# Mutating a minibinder against a lytic cellulose monooxygenase

The target was a lytic cellulose monooxygenase (C4-dehydrogenating) from Sordariomycetes: MVCGQSGSKSGSVINVAPGDRLGTYWGHVIGGAQFANDADHPIAKSHKGPVMAYLAKVDNAASASTSGLKWFKIWEDGFDTGSRKWGVDNMISNQGWTYFNLPSCIAPGQYLLRAEIIALHSAKNQGQAQFYQSCAQINVSGSGTFTPSSTVSFPGAYKANDPGILVSIYGKTGQPDNDGKPYTIPGPKVISC

The starting binder had 63 residues: MKEKREYVTFKGIEYEVIFLKGDNGSYFVIIRPTDPDVSFDDLDISDEEFSKFLAEKAKELLS

In silico complex, binder last:
Amino acid sequence: MVCGQSGSKSGSVINVAPGDRLGTYWGHVIGGAQFANDADHPIAKSHKGPVMAYLAKVDNAASASTSGLKWFKIWEDGFDTGSRKWGVDNMISNQGWTYFNLPSCIAPGQYLLRAEIIALHSAKNQGQAQFYQSCAQINVSGSGTFTPSSTVSFPGAYKANDPGILVSIYGKTGQPDNDGKPYTIPGPKVISC
Amino acid sequence: MKEKREYVTFKGIEYEVIFLKGDNGSYFVIIRPTDPDVSFDDLDISDEEFSKFLAEKAKELLS
């Protein structure tokens, strides 16, 4: 799935500027029931994995098809071997929030912004990693000139056997801490301005 | 996508905060100080404290 639930397009396109702080707030239990004081809010703690954000340039963000888009990554939070925390752990500890800056070099124009979580709690079996996406429609202002030298497609960017997708995150102790080992986040590298 | 724009003050600095409802139980936010001479890179703001403040505002504003 490219964005969250298909057909969520609207007429709203929100202006953003270089230097703006962007972020996500996951206000619902992903894949589960919602109620007050839900212990699985925003996502069950067992759903360890990376969190990342992508942009795709489009002619008109309010009407753009989600097929055939060329995506580039602007931010990621994977797994820290020192703290043994995942991007999902940091998001949960921030009450469902993640933050990142709009890169200063982004060329002006309209984009779709894609937020993604990859949950790895069942990912030891091929095809069992869980993918959660949500999209926003933005218009970037300013005088940036960045044009990505390479982009990826969704679907297409993630291979089912990618070592960051087909992976057991449970170590010798049974803890979902990747046995303290580095984790390679799937997809392209975050762009450099 | 329905937007909601608010001006909030945190630790003496006013911010424009724009909430955009996503399609999978999420919101996107755009946050900027209203003073153009102020940059996030120049602010001594703990992300944890700011997140708690915004979470309370989100409950009030986005319910």
């Amino acid at each position: 799935m490219v964005c969250g639930q298909s057909g969520s397009k609207s007429g709203s396109v929100i202006n953003v500027a270089p230097g703006d702080r962007l972020g996500t707030y996951w206000g619902h239990v992903i894949g589960g029931a919602q109620f007050a004081n839900d212990a699985d809010h925003p996502i069950a703690k067992s759903h360890k994995g990376p969190v990342m954000a992508y942009l795709a340039k489009v002619d008109n963000a309010a009407s753009a098809s989600t097929s055939g888009l060329k995506w580039f990554k602007i931010w990621e939070d994977g797994f820290d071997t020192g703290s043994r925390k995942w991007g999902v752990d940091n998001m949960i500890s921030n009450q469902g929030w993640t933050y990142f800056n709009l890169p200063s070099c982004i060329a002006p124009g309209q984009y779709l912004l894609r937020a993604e979580i990859i949950a790895l709690h069942s990912a030891k079996n091929q095809g069992q990693a869980q993918f959660y996406q949500s999209c926003a429609q933005i218009n970037v202002s300013g005088s940036g000139t960045f044009t990505p030298s390479s982009t990826v497609s969704f679907p297409g960017a993630y291979k089912a056997n990618d070592p960051g997708i087909l992976v057991s995150i449970y170590g010798k102790t049974g803890q979902p801490d990747n046995d303290g080992k580095p984790y390679t986040i799937p997809g392209p590298k975050v762009i450099s301005c | 996508m329905k937007e909601k724009r608010e001006y909030v003050t945190f630790k003496g600095i006013e911010y424009e905060v724009i909430f955009l409802k996503g399609d999978n139980g999420s919101y996107f936010v755009i946050i900027r100080p209203t003073d153009p001479d102020v940059s996030f890179d120049d602010l001594d703001i703990s992300d944890e404290e700011f997140s708690k403040f915004l979470a309370e505002k989100a409950k009030e504003l986005l319910s």

The site lay mostly on target β-strands. Binder strand 3 paired with the backbone of target R21, G23 and Y25, while the binder's helix lay near target N94, Q95, W97 and Y99. All structures and outcomes here were computed, and none was measured.

Each mutant was made from the best design so far, the incumbent, and compared with it. Residues belong to the binder unless marked as the target's.

## I30V

I30, in strand 3, rested against target I14, V16, D20 and L22. Shortening it to valine was predicted to be neutral, and the incumbent stayed. V30 lost target I14 but kept the rest, so a smaller branched hydrophobe apparently sufficed.

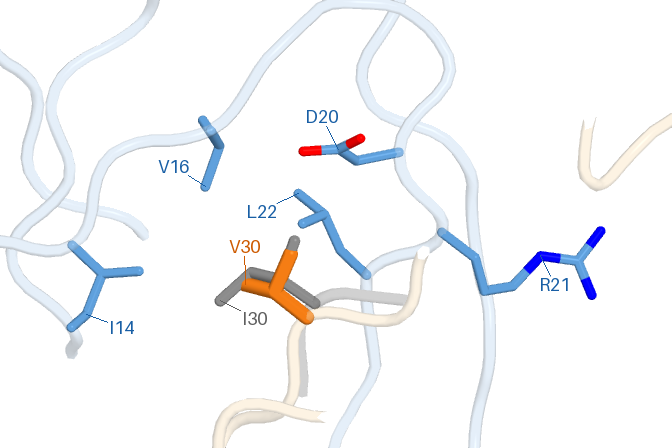
I30V beside target I14, V16, D20 and L22, with the old side chain gray, the new one orange and target residues blue. In every panel, a dashed line is a polar contact in that particular model; the text goes by what most predictions agree on, which may be fewer bonds.

## Y27F

Y27, also in strand 3, lay against target Y25 and paired with its backbone. The phenylalanine mutant scored level with the incumbent and was not kept. Both interactions survived, suggesting that the hydroxyl contributed little.

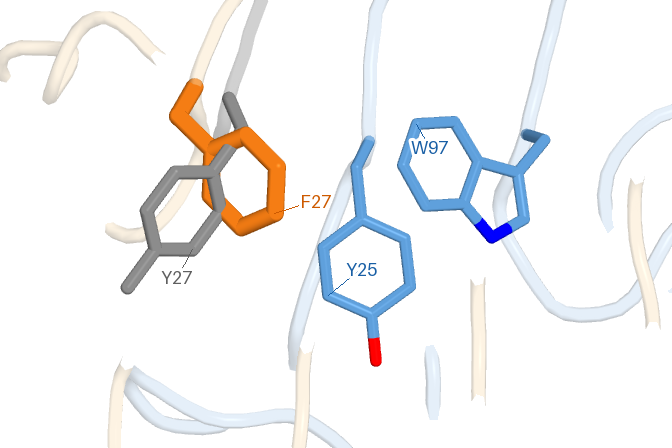
Y27F with target Y25 and W97.

## K52R

In the helix, K52 leaned on target Q95. Arginine made no appreciable difference, so lysine remained. R52 preserved the charge but only grazed target Q95, hinting that close packing there mattered little.

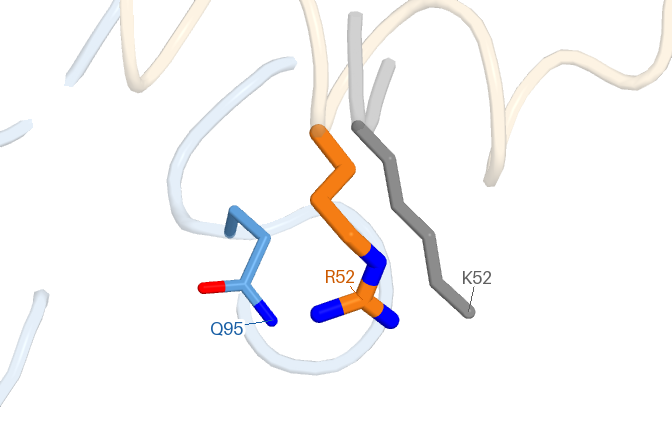
K52R next to target Q95.

## M1G

The N-terminal M1 touched target A136. Replacing it with glycine was predicted to be neutral, and methionine stayed. G1 merely brushed target S12, so the original contact seemed dispensable.

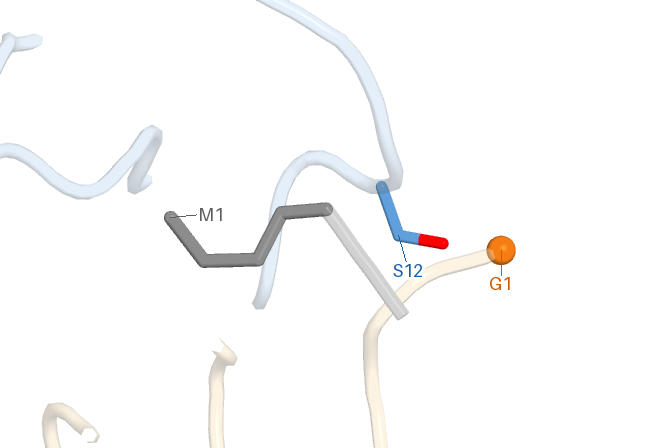
M1G near target S12, with the old binder superposed on the new pose.

## F28R

F28 projected from strand 3 into a pocket formed by target T24, L113, A115, S134, C135 and A136. With arginine there, the mutant scored below the incumbent. It could not be placed reliably on the target, but burying a charge in this largely nonpolar pocket was probably costly.

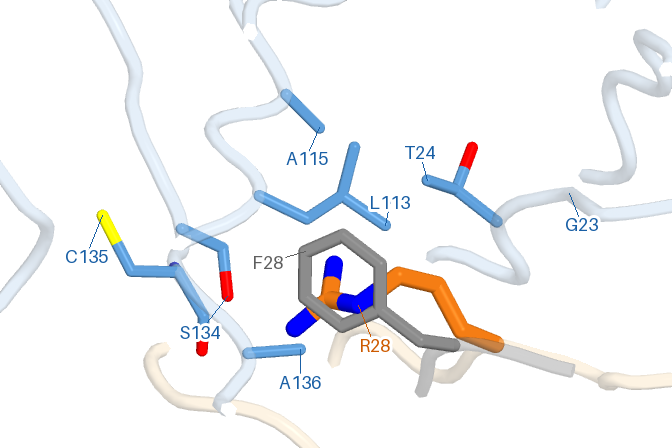
F28R superposed on the earlier design's pose, among target T24, L113, C135 and A136.

## F28A

The same pocket residue, F28, was cut back to alanine. This was predicted to be deleterious, and phenylalanine stayed. No dependable binding mode emerged. A methyl group presumably left the pocket underfilled, suggesting a need for bulk as well as hydrophobicity.

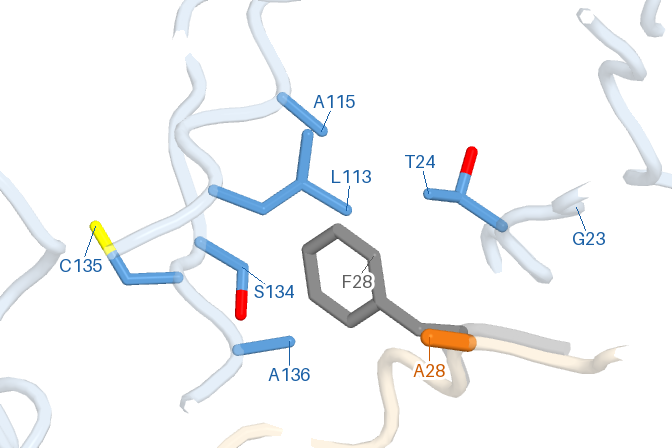
F28A among target T24, L113, A115 and A136.

## E3L/G22P/F28L/F40R

E3 in strand 1 touched target I14, G22 in strand 2 skimmed target S134 and C135, F28 filled the pocket, and loop residue F40 lay against target R21. The combined mutant scored below the incumbent and was discarded. Its placement was uncertain, and no single mutation could be blamed. Proline might have distorted the strand, leucine underfilled the pocket, or arginine repelled target R21.

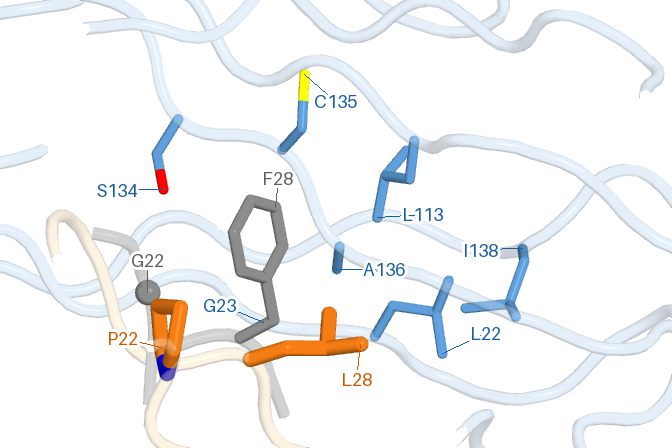
F28L and G22P with target L113, S134, C135 and A136.

## A55L

A55, in the helix, only just reached target Q95 and W97. Leucine was predicted to be beneficial, and this mutant became the incumbent. L55 packed against target Y25, which A58 no longer touched, and D23 gained a backbone hydrogen bond with target C135. The longer side chain probably filled space between helix and target.

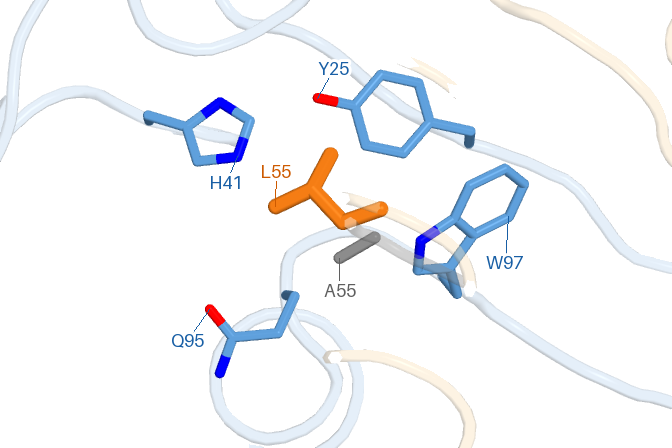
A55L with target Y25, Q95 and W97.

## D47L

Helix residue D47 formed a salt bridge with target R21 and touched target Y99. The leucine mutant scored above the incumbent and replaced it, carrying A55L along. L47 gave up the salt bridge but stayed against target Y99, where F50 joined it. Nonpolar packing on that ring was plausibly worth more than an ion pair, whose partners must shed water to meet.

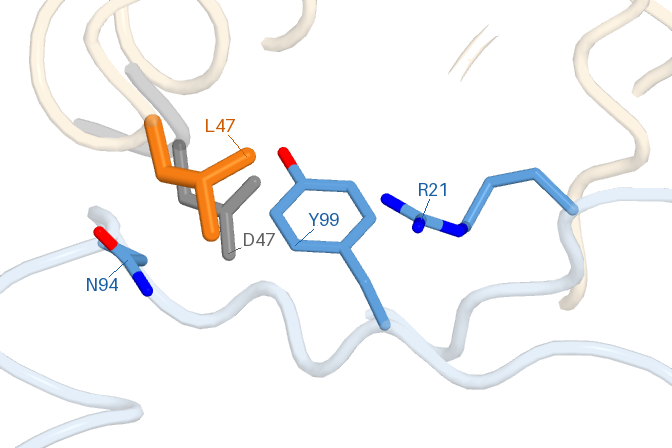
D47L with target R21, N94 and Y99.

## K2E/V29L/F50L/L55F

K2 in strand 1 grazed target S12. V29 in strand 3 paired with target G23 and touched target W97, while F50 and L55 in the helix met target Y99 and Y25, respectively. Together the mutations were predicted to be strongly deleterious, and none was kept. There was no trustworthy pose to explain this. Crowding at position 29 or 55 was possible, but neither was tested alone with these replacements.

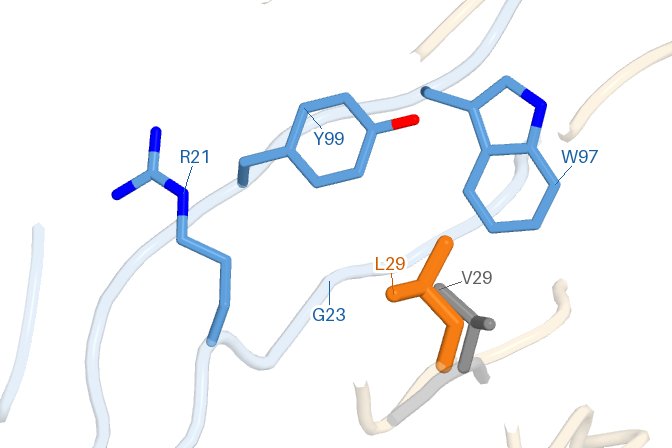
V29L with target G23, W97 and Y99.

## L47M

L47 sat against target Y99. Methionine at this helix position scored about the same, leaving the incumbent in place. M47 kept the contact, although F50 lost its own with that ring. Either nonpolar side chain seemed to serve.

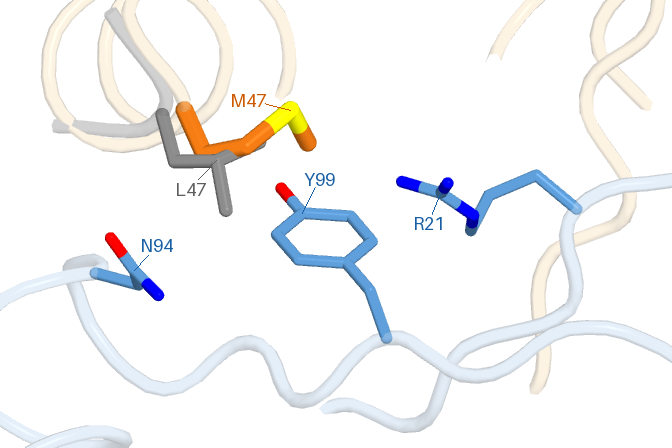
L47M beside target R21 and Y99.

## I30E

Glutamate replaced I30, the strand 3 residue covering target I14, V16, D20 and L22. The mutant scored far below the incumbent. E30 still reached target V16 and L22 but brought its negative charge close to target D20. Since valine had been tolerated, repulsion and the partial burial of a carboxylate were the likely causes.

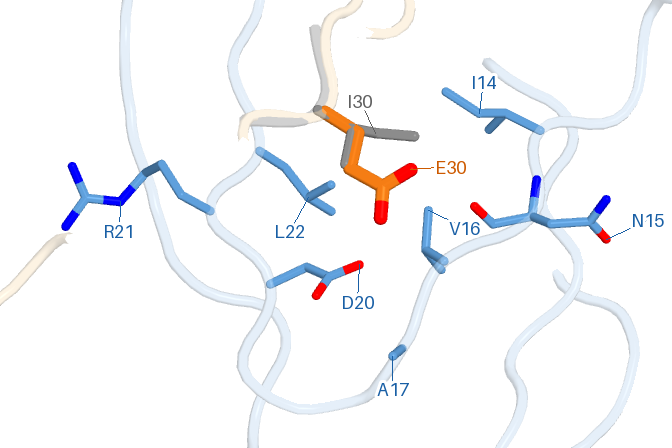
I30E among target I14, V16, D20 and L22.

## S51N

From the helix, S51 hydrogen-bonded to target Y99 and the backbone of target N94, and through its own backbone to target W97. Asparagine was predicted to be strongly deleterious. N51 kept these bonds, but its packing moved from target N94 and Q95 to target W97 and Y99, and D23 lost hydrogen bonds to target G4 and C135. The contacts gave no clear explanation, though the larger residue may have strained a tight fit.

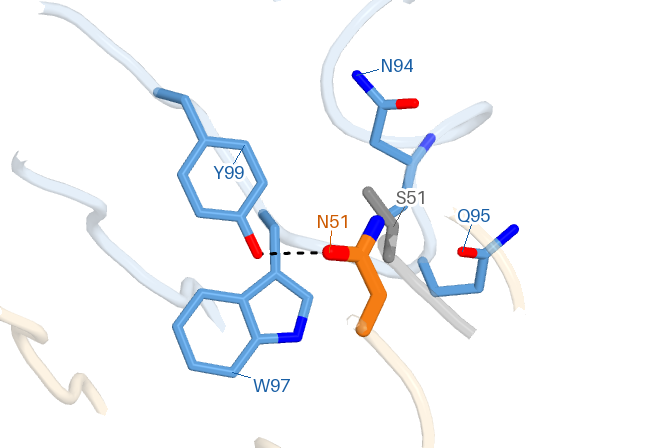
S51N with target N94, Q95, W97 and Y99.

## D41F

Loop residue D41 made a salt bridge with target R21 and a hydrogen bond with target N101. The phenylalanine mutant scored below the incumbent. F41 traded both for packing against target G19 and N101, apparently a poor exchange. Unlike at position 47, the aspartate seemed worth keeping.

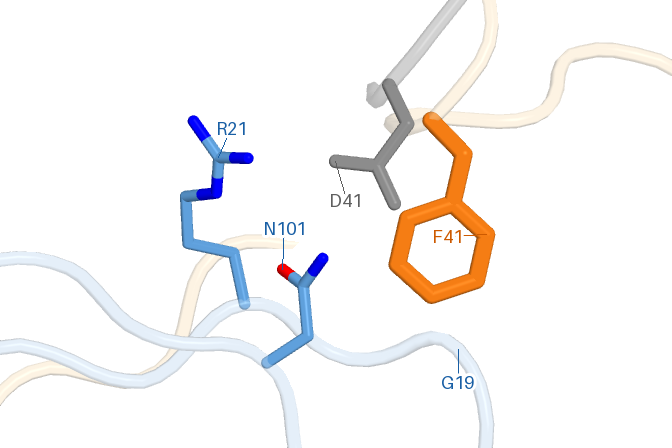
D41F with target G19, R21 and N101.

## N24D/F28W/I30V/L47M

N24, in a loop, touched target G4 and S134 and hydrogen-bonded to the backbone of target Q133. F28 occupied the pocket, I30 covered the patch around target V16, and L47 met target Y99. This combination was predicted to be beneficial and became the incumbent.

The binder shifted on the target. W28 stayed in the pocket, reached target I14 and G23, and hydrogen-bonded to the backbone of target C135, something an indole can do and a phenyl ring cannot. D24 only brushed target G7, V30 retained target V16 and D20, and M47 added target R21. I30V and L47M had each been neutral alone, making tryptophan a plausible contributor, but this mutant did not isolate it.

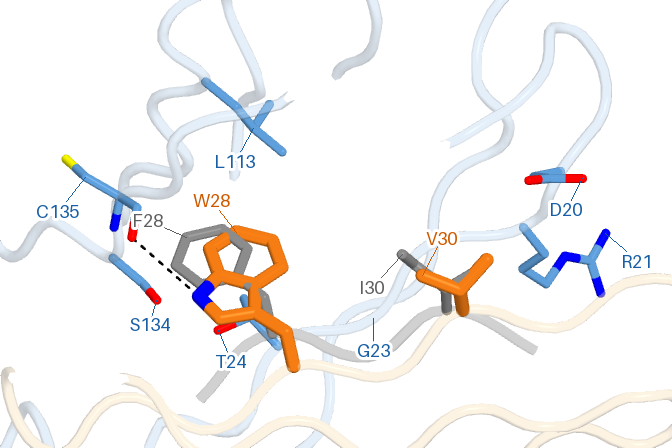
F28W and I30V with target D20, G23, T24, L113 and C135.

## F40A

In its loop, F40 lay against target R21. Truncation to alanine was predicted to be deleterious. A40 made only glancing contact with target G19, D20, R21 and N101. Aromatic rings pack well against arginine, and a new contact between L43 and target R21 apparently did not compensate.

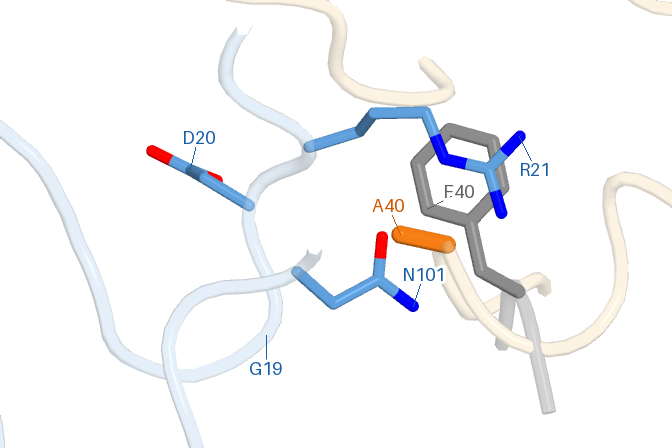
F40A near target G19, D20, R21 and N101.

## V29S

V29, midway along strand 3, paired with target G23 and rested on target W97. The serine mutant scored far below the incumbent. It adopted a different pose, with S29 pairing with target Y25 instead. Valine's nonpolar packing and preference for strands had probably helped hold the register.

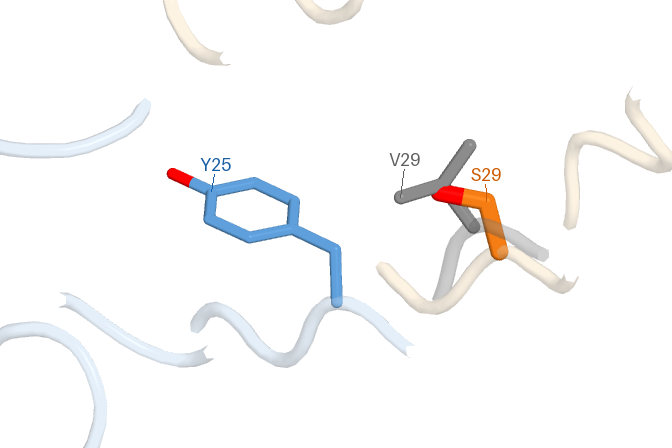
V29S and target Y25, with the old binder superposed on the new pose.

## W28F

W28, which filled the pocket and hydrogen-bonded to target C135, was returned to phenylalanine. The reversion was predicted to be strongly deleterious. F28 still packed in the pocket but lacked the hydrogen bond and the contacts with target S134 and C135, and the Y27 backbone lost its bond to target T24. This isolated tryptophan as important in this background, probably for both its size and its ring NH.

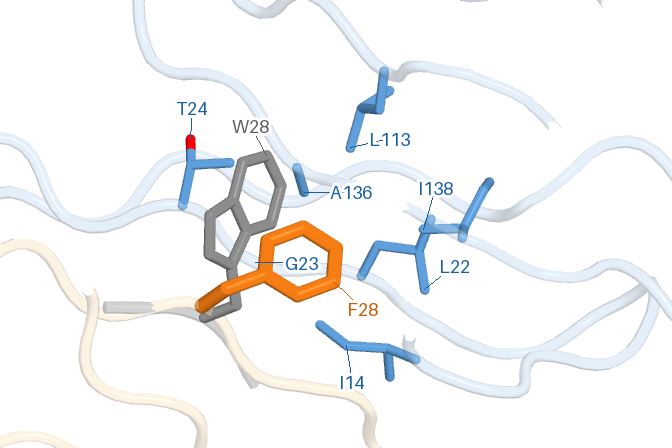
W28F among target I14, G23, T24, L113 and A136.

## The final design

The best design overall carried N24D/F28W/I30V/D47M/A55L and scored far above the start, with a confidently predicted interface.

Its sequence was: MKEKREYVTFKGIEYEVIFLKGDDGSYWVVIRPTDPDVSFDDLDISMEEFSKFLLEKAKELLS

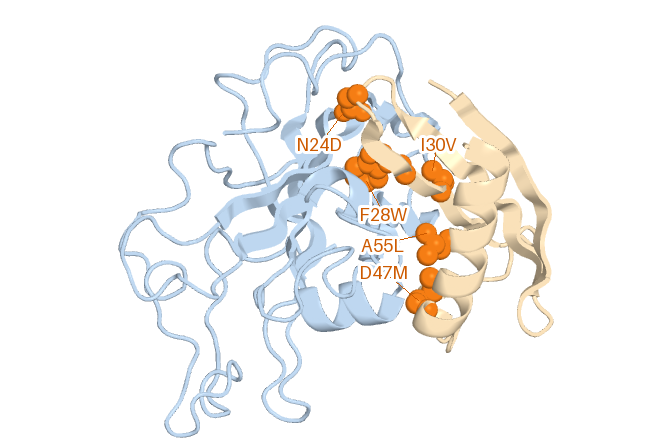
The final complex, with the target pale blue, the binder pale orange and side chains that differ from the start as orange spheres.

## What the predictions favored

The modelled interface rested on strand 3, paired with target R21, G23 and Y25. The predictions favored tryptophan at 28, filling the pocket and bonding to the backbone of target C135, with valine at 29 and isoleucine or valine at 30. In the helix, they favored leucine or methionine at 47 against target Y99, a small serine at 51, and leucine over alanine at 55. Beside target R21, they preferred an aromatic ring at 40 and aspartate at 41. Positions 1, 27 and 52 tolerated the substitutions tried.

The changes to avoid, by these predictions, were a positive charge or a small side chain at 28, serine at 29, an acid at 30 near target D20, the bulkier asparagine at 51, and loss of either the ring at 40 or the polar contacts at 41.